The binder, an antibody Fv, covers a patch of proline-rich loops and neighbouring strands on its target, a cupin domain-containing protein from Pseudomonadota.

Target sequence: MVTFPPNGYTPAHRHPGSVNAVVLEGTVRSQMEGGPPTAYTVGQTWFEAPRALHMFAENPDPVHPAKLLATFVADTNCGPLMLPPDEN

Starting design: VH: QVQLQQSGAELVRPGTSVKISCKASGYDFTDHYAGWVKQRPGHGLEWIGDIFPGIGYINYNEKFKGKATLTADTSSSTAYMQLSSLTSEDSAVYFCATAYGGDNYWGQGTTLTVSS VL: DIQMTQSSSSFSVSLGDRTTITCKASEDINGSAAWFQQKPGNAPRLLISGASNLQTGVPSRFSGSGSGKDYTLSITSLQTEDVATYYCQQYSTRLATFGGGTKLEIK

Predicted structure:
């Protein structure tokens, strides 16, 4: 469970495995590399392929928090689940 | 640059209605909430509600249901708040706000004075 | 509703001093606290979210701490531009609520 405070923001990052995210409360605006920024509301989902660049995620609401469920699928002993945007 | 420009001060009589506007620029208006806050001397800040213009989703503080009506016009990038059945309790400064890029941005405020 | 109480309505402090502003929630808010600065005639400005996360562009002399029901905003090396009213806010529930504010004045 990931909670975004009002105005919450996650800068660019990657994951060692895949991620499926579903919005449970509020709205999360998210952009994967190669695609447009997209606002996801309750019940909507997005997918992050292994090591794909997640440009940012933000809560575009100054008043209410947002919540999402992030499901990771990664190899055993894959190291940190959050990787920097430039792996080299 | 993200900017929110609100309509000017209002002096109105009790029992009437008023509509305050909040014009947005510098971001995608449809993808960000427009929130509304009431500020009275001695009462601090109170959240009224917010609207997500892209799909017209609205959240109200229950205290303001029936008092405030939130709308948005995506073609003009403008959020509106209508206050009805005005009383002296509605005299306040009203702000609109949005969240962008990890920060918040506010309009300049609209002073409403309800006077007999 | 979760009530946020700021026990002091105003402080007088000297330039360069450290000061703290406290806020107490009526229920455990699990770190879902924010602090806002508002100068006369201006809109509020977000300083801190998540109890301790400083917003971009906010001077490092501001800091926040707390857990459960008890939260503090600290300002070190007070400057003239820090004269303002400071509000805490909880966002643990869908109904976000603000404290009553604490006005900071220079002696």
């Amino acid at each position: 469970m990931v909670t975004f405070p009002p105005n919450g923001y996650t800068p660019a990052h990657r994951h060692p495995g895949s991620v499926n995210a579903v919005v449970l409360e509020g709205t999360v605006r998210s952009q994967m590399e190669g695609g447009p920024p997209t606002a996801y509301t309750v019940g909507q989902t997005w997918f992050e392929a292994p090591r794909a660049l997640h440009m940012f995620a933000e809560n575009p609401d100054p008043v209410h928090p947002a919540k999402l469920l992030a499901t990771f699928v990664a190899d055993t002993n894959c190291g940190p689940l959050m990787l920097p945007p430039d792996e080299n | 640059q993200v900017q929110l420009q609100q309509s000017g001060a209002e002096l109105v009589r009790p029992g009437t209605s008023v509509k305050i506007s909040c014009k947005a620029s510098g971001y995608d208006f449809t993808d960000h909430y427009a929130g509304w806050v009431k500020q009275r001397p001695g009462h601090g800040l109170e959240w009224i509600g917010d609207i997500f213009p892209g799909i017209g989703y609205i959240n109200y503080n229950e205290k303001f249901k029936g008092k405030a009506t939130l709308t948005a016009d995506t073609s003009s990038s403008t959020a509106y708040m209508q206050l009805s059945s005005l009383t002296s309790e509605d005299s306040a400064v009203y702000f609109c706000a949005t969240a962008y890029g990890g920060d918040n941005y506010w309009g300049q405020g609209t002073t409403l004075t309800v006077s007999s | 509703d979760i009530q946020m109480t700021q026990s002091s309505s105003s402080f007088s402090v000297s330039l360069g001093d450290r000061t703290t502003i406290t806020c107490k929630a009526s229920e455990d808010i699990n770190g879902s606290a924010a602090w806002f600065q508002q100068k006369p005639g201006n809109a509020p400005r977000l300083l801190i979210s998540g109890a301790s996360n400083l917003q971009t562009g906010v001077p490092s002399r501001f800091s926040g701490s707390g857990s459960g029901k008890d939260y503090t905003l600290s300002i070190t090396s007070l400057q003239t531009e820090d004269v303002a009213t400071y509000y805490c806010q909880q966002y643990s529930t869908r109904l976000a609520t603000f404290g009553g504010g604490t006005k900071l004045e220079i002696k």

All structures and binding outcomes here are computed by a model, not measured. HC and LC mark the binder's heavy and light chains, each numbered sequentially. Every trial starts from the baseline, the best design so far.

Q: LC A96, in CDR-L3, only grazes target V63. What does the replacement A96V do?

A: It comes out far behind in the prediction. The model cannot place the variant reliably, so no contacts explain why, and alanine stays.

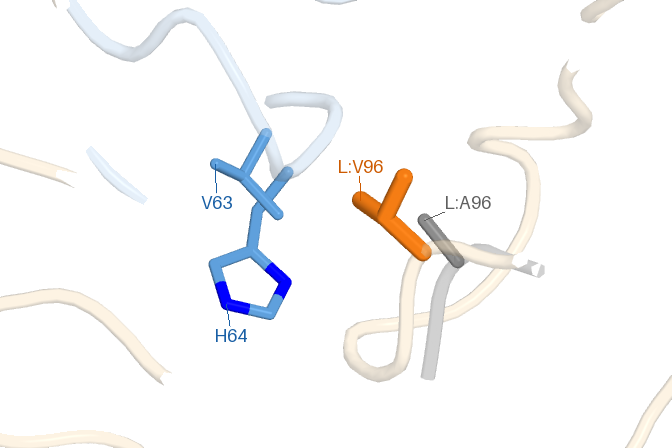
LC A96V, with the old side chain gray, the new one orange, and target V63 and H64 blue. The close-ups each come from a single predicted structure, whose polar contacts are dashed; the text follows the consensus of the predictions, so the two can differ.

Q: In CDR-H3, HC A99 nestles against target N7, P60, D61 and P62, while the backbone of HC G101 hydrogen-bonds to target E58. How do A99L and G101Y fare together?

A: The pair is strongly disfavored by the calculation, and no dependable complex emerges. Leucine may be too large for alanine's niche, though tyrosine could share the blame.

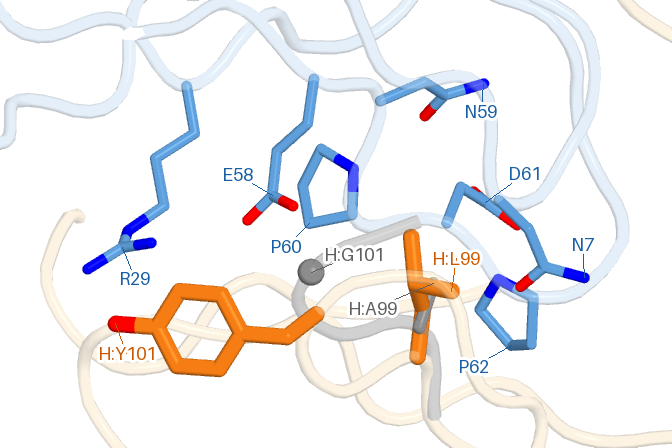
HC A99L and G101Y beside target N7, E58 and P60 to P62.

Q: LC R94, in CDR-L3, makes a backbone hydrogen bond to target H64. What happens with R94P?

A: Predicted affinity is much lower, and the binding geometry is uncertain. Proline restricts a loop's backbone, but whether that matters here is unclear.

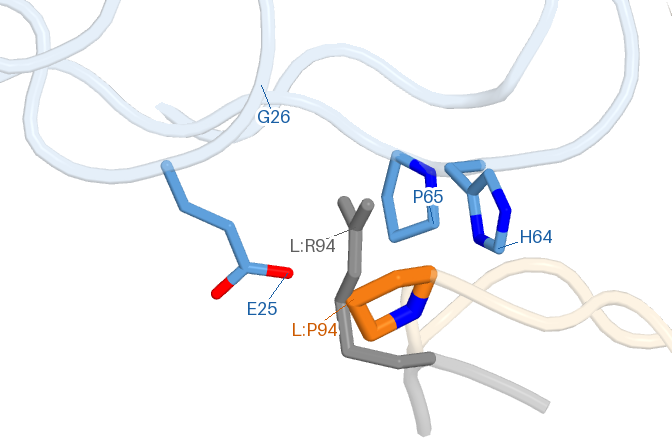
LC R94P near target H64 and P65.

Q: HC H32, in CDR-H1, lies against target R29 and P60. What comes of changing its ring with H32Y?

A: The variant badly underperforms in silico and has no settled placement. The larger ring may fit this spot less well.

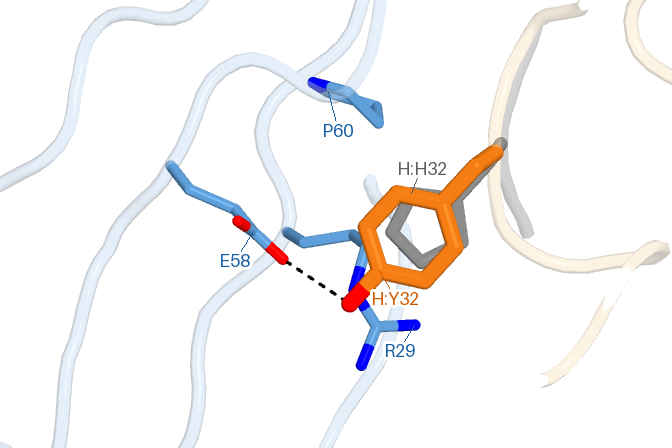
HC H32Y with target R29, E58 and P60.

Q: HC G101 and LC R94 make backbone hydrogen bonds to target E58 and H64 respectively, and LC L95 has no lasting contact. What about HC G101R with LC R94P and L95N?

A: This combination comes out ahead in the prediction and becomes the baseline. Both backbone bonds persist, and HC R101 now rests on target Y9 and F56, although it nears the like charge of target R29. LC N95 makes no consistent contact, and HC A97 loses its packing with target P62. Arginine's long chain and flat, charged tip suit aromatic rings, a plausible source of the gain, but its effect is not isolated. Notice that LC R94P, costly alone, is accepted in this company.

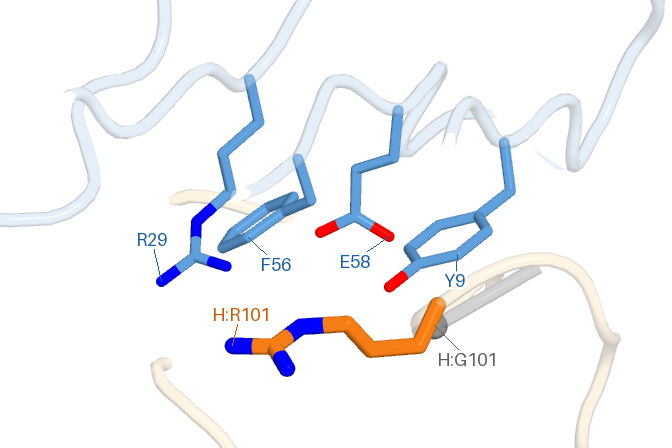
HC G101R among target Y9, R29, F56 and E58.

Q: Next along CDR-H3, HC G102 brushes target N7, Y9 and E58. How does G102F compare?

A: By the model, it is far less likely to bind, and no trustworthy arrangement appears. The loop may need glycine's flexibility or small size.

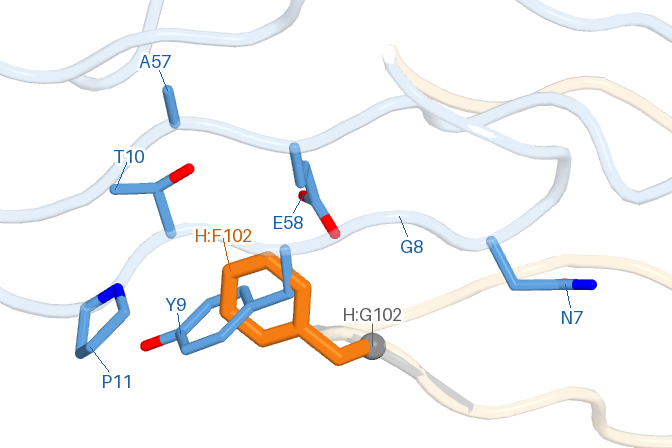
HC G102F beside target N7, Y9 and E58.

Q: HC D31 forms a salt bridge with target R29 and also contacts target A39. HC Y33 lies against target T27, P60 and D61, hydrogen-bonding to T27 and, backbone to backbone, to P60. LC Y91 rests on target P5, P6 and P65. What follows from HC D31W and Y33S with LC Y91W?

A: Predicted affinity is far lower. Both tryptophans keep their predecessors' packing partners, but the salt bridge goes. HC S33 retains the backbone bond and hydrogen-bonds to target D61, while giving up target T27 and the packing against P60. LC L46 also leaves target N7. The losses in CDR-H1 may be the main cost.

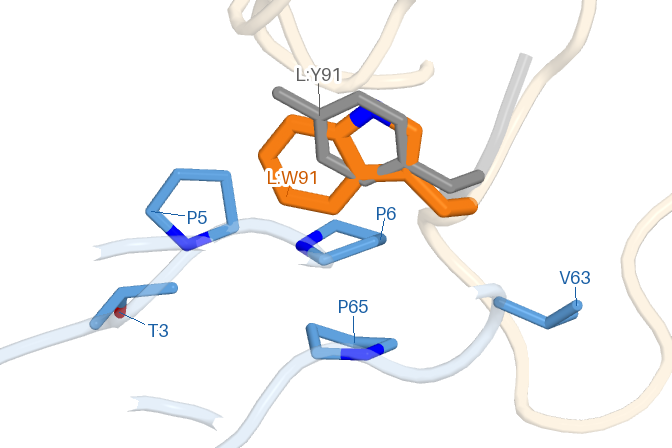
LC Y91W with target P5, P6 and P65.

Q: HC A99 sits between target N7 and the P60 to P62 stretch, and HC N104 also leans on target N7. What do A99Q and N104L bring?

A: They come out far behind in the prediction, with the complex unresolved. Crowding at HC position 99 is again plausible, though the replacements cannot be judged separately.

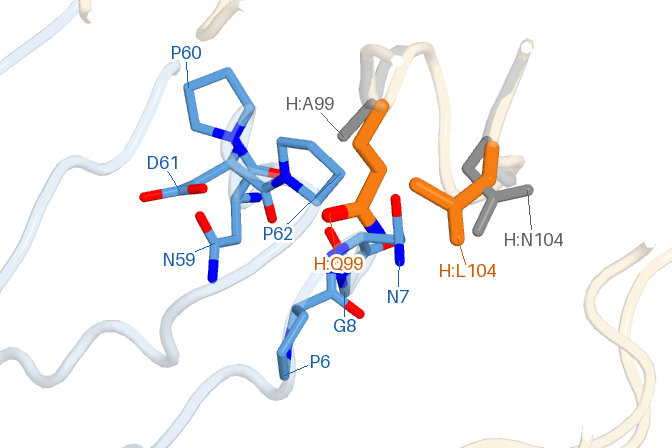
HC A99Q and N104L near target N7 and P60 to P62.

Q: HC T98 skims target N7, P60 and P62, while LC Y91 covers target P5, P6 and P65. What if both become acidic, through HC T98D and LC Y91E?

A: The calculation strongly disfavors this and finds no reliable docking. Aromatic rings pair well with prolines, whereas carboxylates would probably shed water there with little in return.

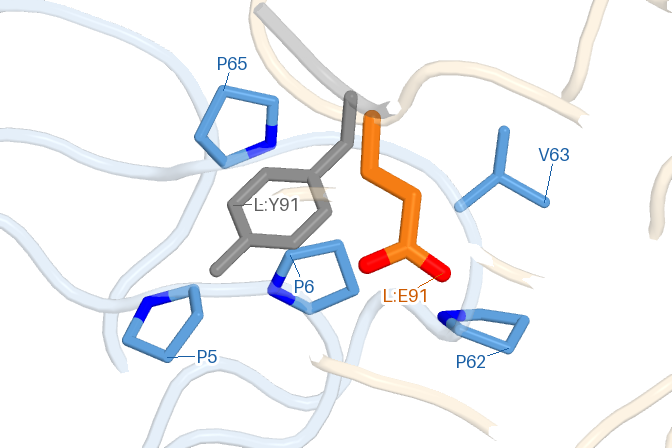
LC Y91E with target P5, P6 and P65.

Q: HC I55, in CDR-H2, lightly touches target T41, as LC A96 does target V63. How does HC I55N fare together with LC A96V?

A: The pair outperforms the baseline in silico, and both replacements are carried forward. LC V96 now packs against target V63, a natural hydrophobic match, while HC N55 stays at the fringe. HC N59 loses contact with target H64, and HC R101 is no longer close to target R29. The added packing may help, but LC A96V alone does poorly in the starting design, so its value seems to depend on context.

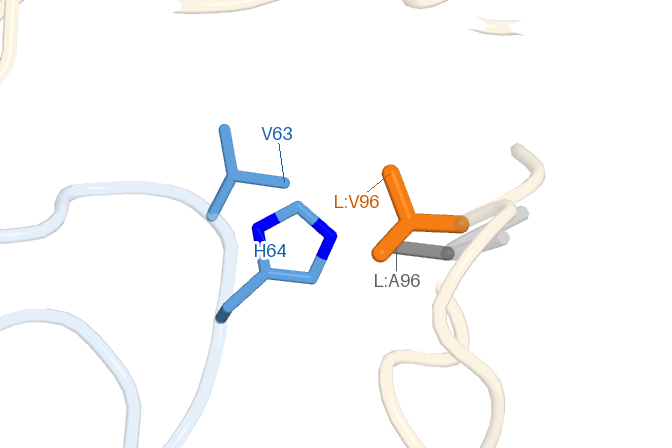
LC A96V beside target V63 and H64.

Q: HC R101 lies on target Y9 and bonds through its backbone to target E58. HC D103 grazes target N7, and LC P94 has a backbone bond to target H64. What do HC R101S and D103E with LC P94A do?

A: They make binding much less likely, by the model. Both backbone bonds survive, but serine leaves target Y9, and HC D31 loses target A39. New contacts, HC A97 with target P62 and LC S49 with target P5, apparently do not compensate. This fits a useful role for the arginine side chain without proving it.

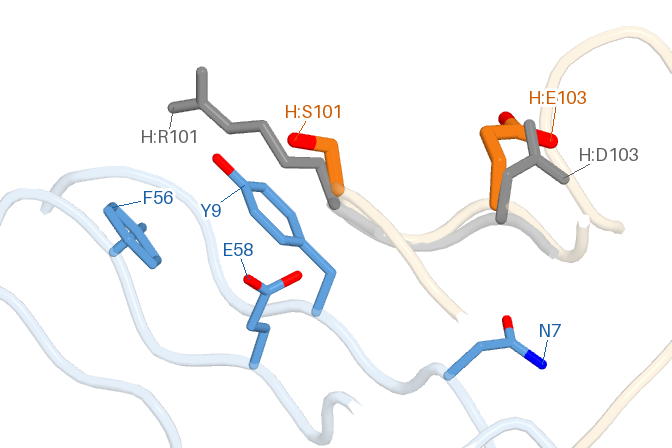
HC R101S and D103E with target N7, Y9, F56 and E58.

Q: HC H32 presses against target R29 and P60, and HC D103 just reaches target N7. Where do H32M and D103Q leave the design?

A: It falls far behind in the prediction, without a credible bound structure. Flexible methionine may be a poor substitute for a compact ring, although it is not tested alone.

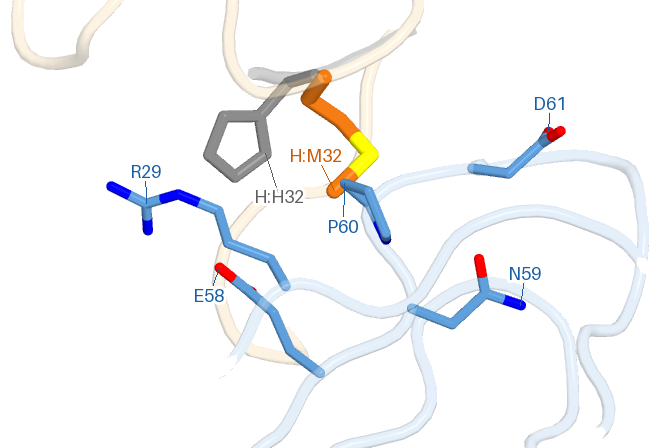
HC H32M near target R29, E58 and P60.

Q: HC Y33 engages target T27, P60 and D61, HC A99 tucks against target N7 and P60 to P62, and HC N104 now only brushes target N7 and P62. What about Y33N, A99Q and N104Q?

A: Predicted affinity is much lower, and the interface cannot be modelled with confidence. Losing the ring and enlarging the alanine are both reasonable suspects.

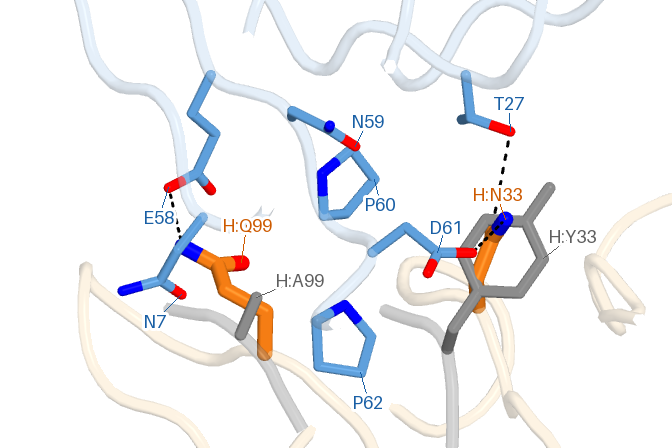
HC A99Q and Y33N with target N7, T27 and P60 to P62.

Q: HC H32 still contacts target R29 and P60. How does H32Y fare on the present baseline?

A: It underperforms in silico, by a plain rather than a large margin. Tyrosine keeps those partners, adds packing with target E58 and hydrogen-bonds to target R29 and E58. HC R101 gains a salt bridge to target E58 but approaches target R29 again. The richer contacts do not explain the loss, yet histidine is preferred in both backgrounds.

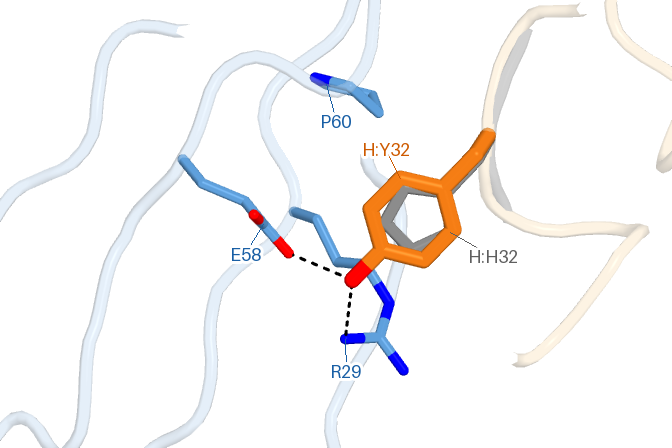
HC H32Y beside target R29, E58 and P60.

Q: HC A97, at the base of CDR-H3, makes glancing contact with target P62. What is the effect of A97D?

A: It is heavily disfavored by the calculation, which gives no firm placement. A charge in this probably sheltered position may disturb the loop.

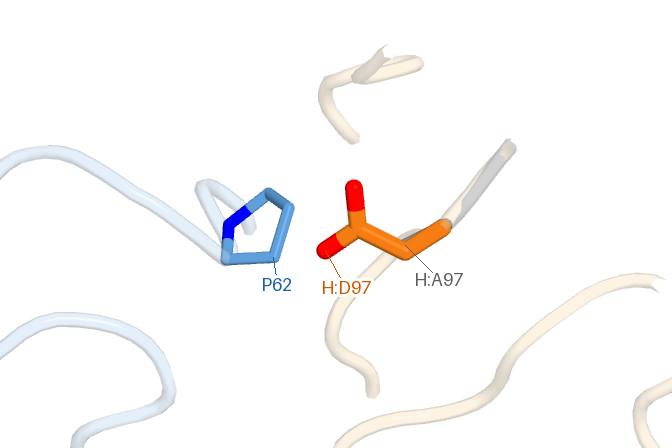
HC A97D near target P62.

Q: HC Y33 spans target T27, P60 and D61, and LC Y91 lies over target P5, P6 and P65. What results from HC Y33K with LC Y91G?

A: The variant comes out far behind in the prediction. HC K33 keeps the backbone bond to target P60 and forms a salt bridge with target D61, but loses target T27. LC G91 merely skims target V63 to P65. Elsewhere, LC V96 gains target H64 and HC R101 nears target R29. The new charge pair seems unable to repay the lost aromatic packing.

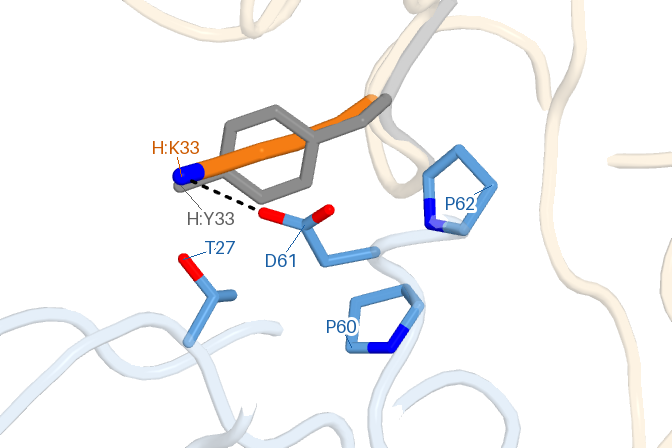
HC Y33K with target T27, P60, D61 and P62.

Q: HC D103 has only slight contact with target N7. What does reversing its charge with D103R do?

A: Predicted affinity is higher, and this becomes the baseline. The arginine also just grazes target N7, and HC R101 again sits near target R29, so direct contacts do not explain the gain. An effect on loop shape or overall charge is possible.

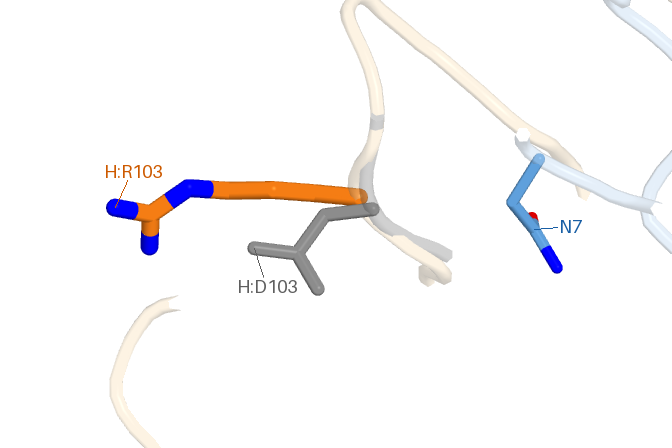
HC D103R beside target N7.

Q: HC Y100 lightly touches target R29 and E58, and HC R103 brushes target N7. How do Y100Q and R103H compare?

A: They greatly underperform in silico. The binder shifts on the target, with HC Q100 grazing target E58 and HC H103 target N7. HC D28 loses a salt bridge to target R29, HC D31 its contact with target A39, and HC D50 a hydrogen bond to target H64. Residues that hardly touch the target may still help position those that do.

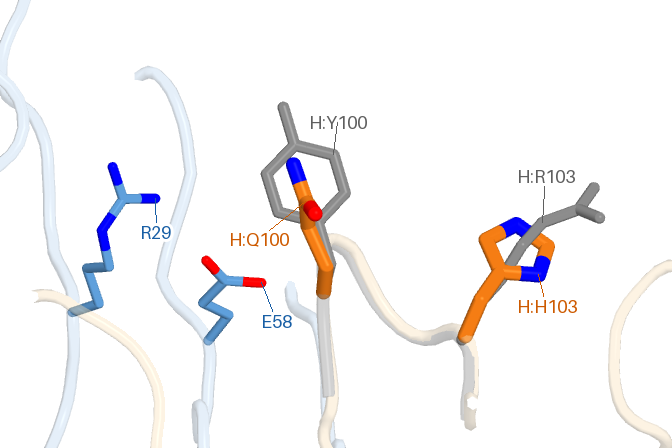
HC R103H and Y100Q with target R29 and E58.

The best design overall carries HC I55N, G101R and D103R with LC R94P, L95N and A96V. It comes out far ahead of the start in the prediction, with a confidently modelled interface.

Final design: VH: QVQLQQSGAELVRPGTSVKISCKASGYDFTDHYAGWVKQRPGHGLEWIGDIFPGNGYINYNEKFKGKATLTADTSSSTAYMQLSSLTSEDSAVYFCATAYRGRNYWGQGTTLTVSS VL: DIQMTQSSSSFSVSLGDRTTITCKASEDINGSAAWFQQKPGNAPRLLISGASNLQTGVPSRFSGSGSGKDYTLSITSLQTEDVATYYCQQYSTPNVTFGGGTKLEIK

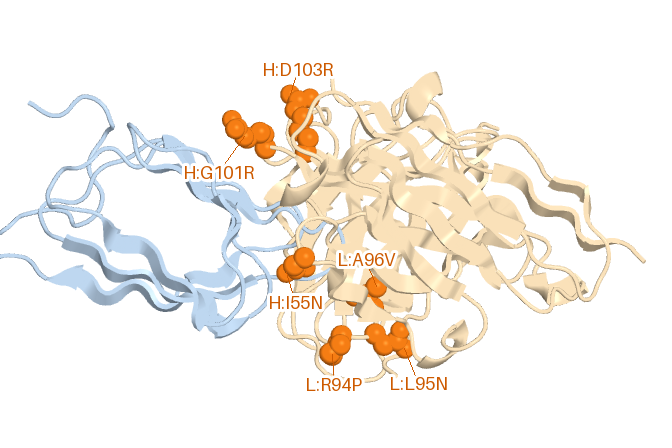
The final complex, with the target pale blue, the binder pale orange and side chains that differ from the start as orange spheres.

So what does this target want? The predictions favor rings against its prolines: HC H32 and Y33 at target P60, and LC Y91 over target P5, P6 and P65. They favor acidic HC D28 and D31 facing target R29, a small HC A99 beside target P60 to P62, and HC N104 hydrogen-bonding to target N7. HC R101 supplies a long side chain against target Y9 and F56, while HC W47 and LC V96 give target V63 hydrophobic partners. Backbone bonds to target E58, P60 and H64 complete the interface.

The predictions argue against bulk at HC 99 and 102, acids at HC 97 and LC 91, tyrosine at HC 32, and removing the tyrosines at HC 33, HC 100 and LC 91. At HC 103 they prefer arginine to aspartate. Many of these preferences come from combined replacements, and the same replacement can fare differently in different company, so each is best judged within the design that carries it.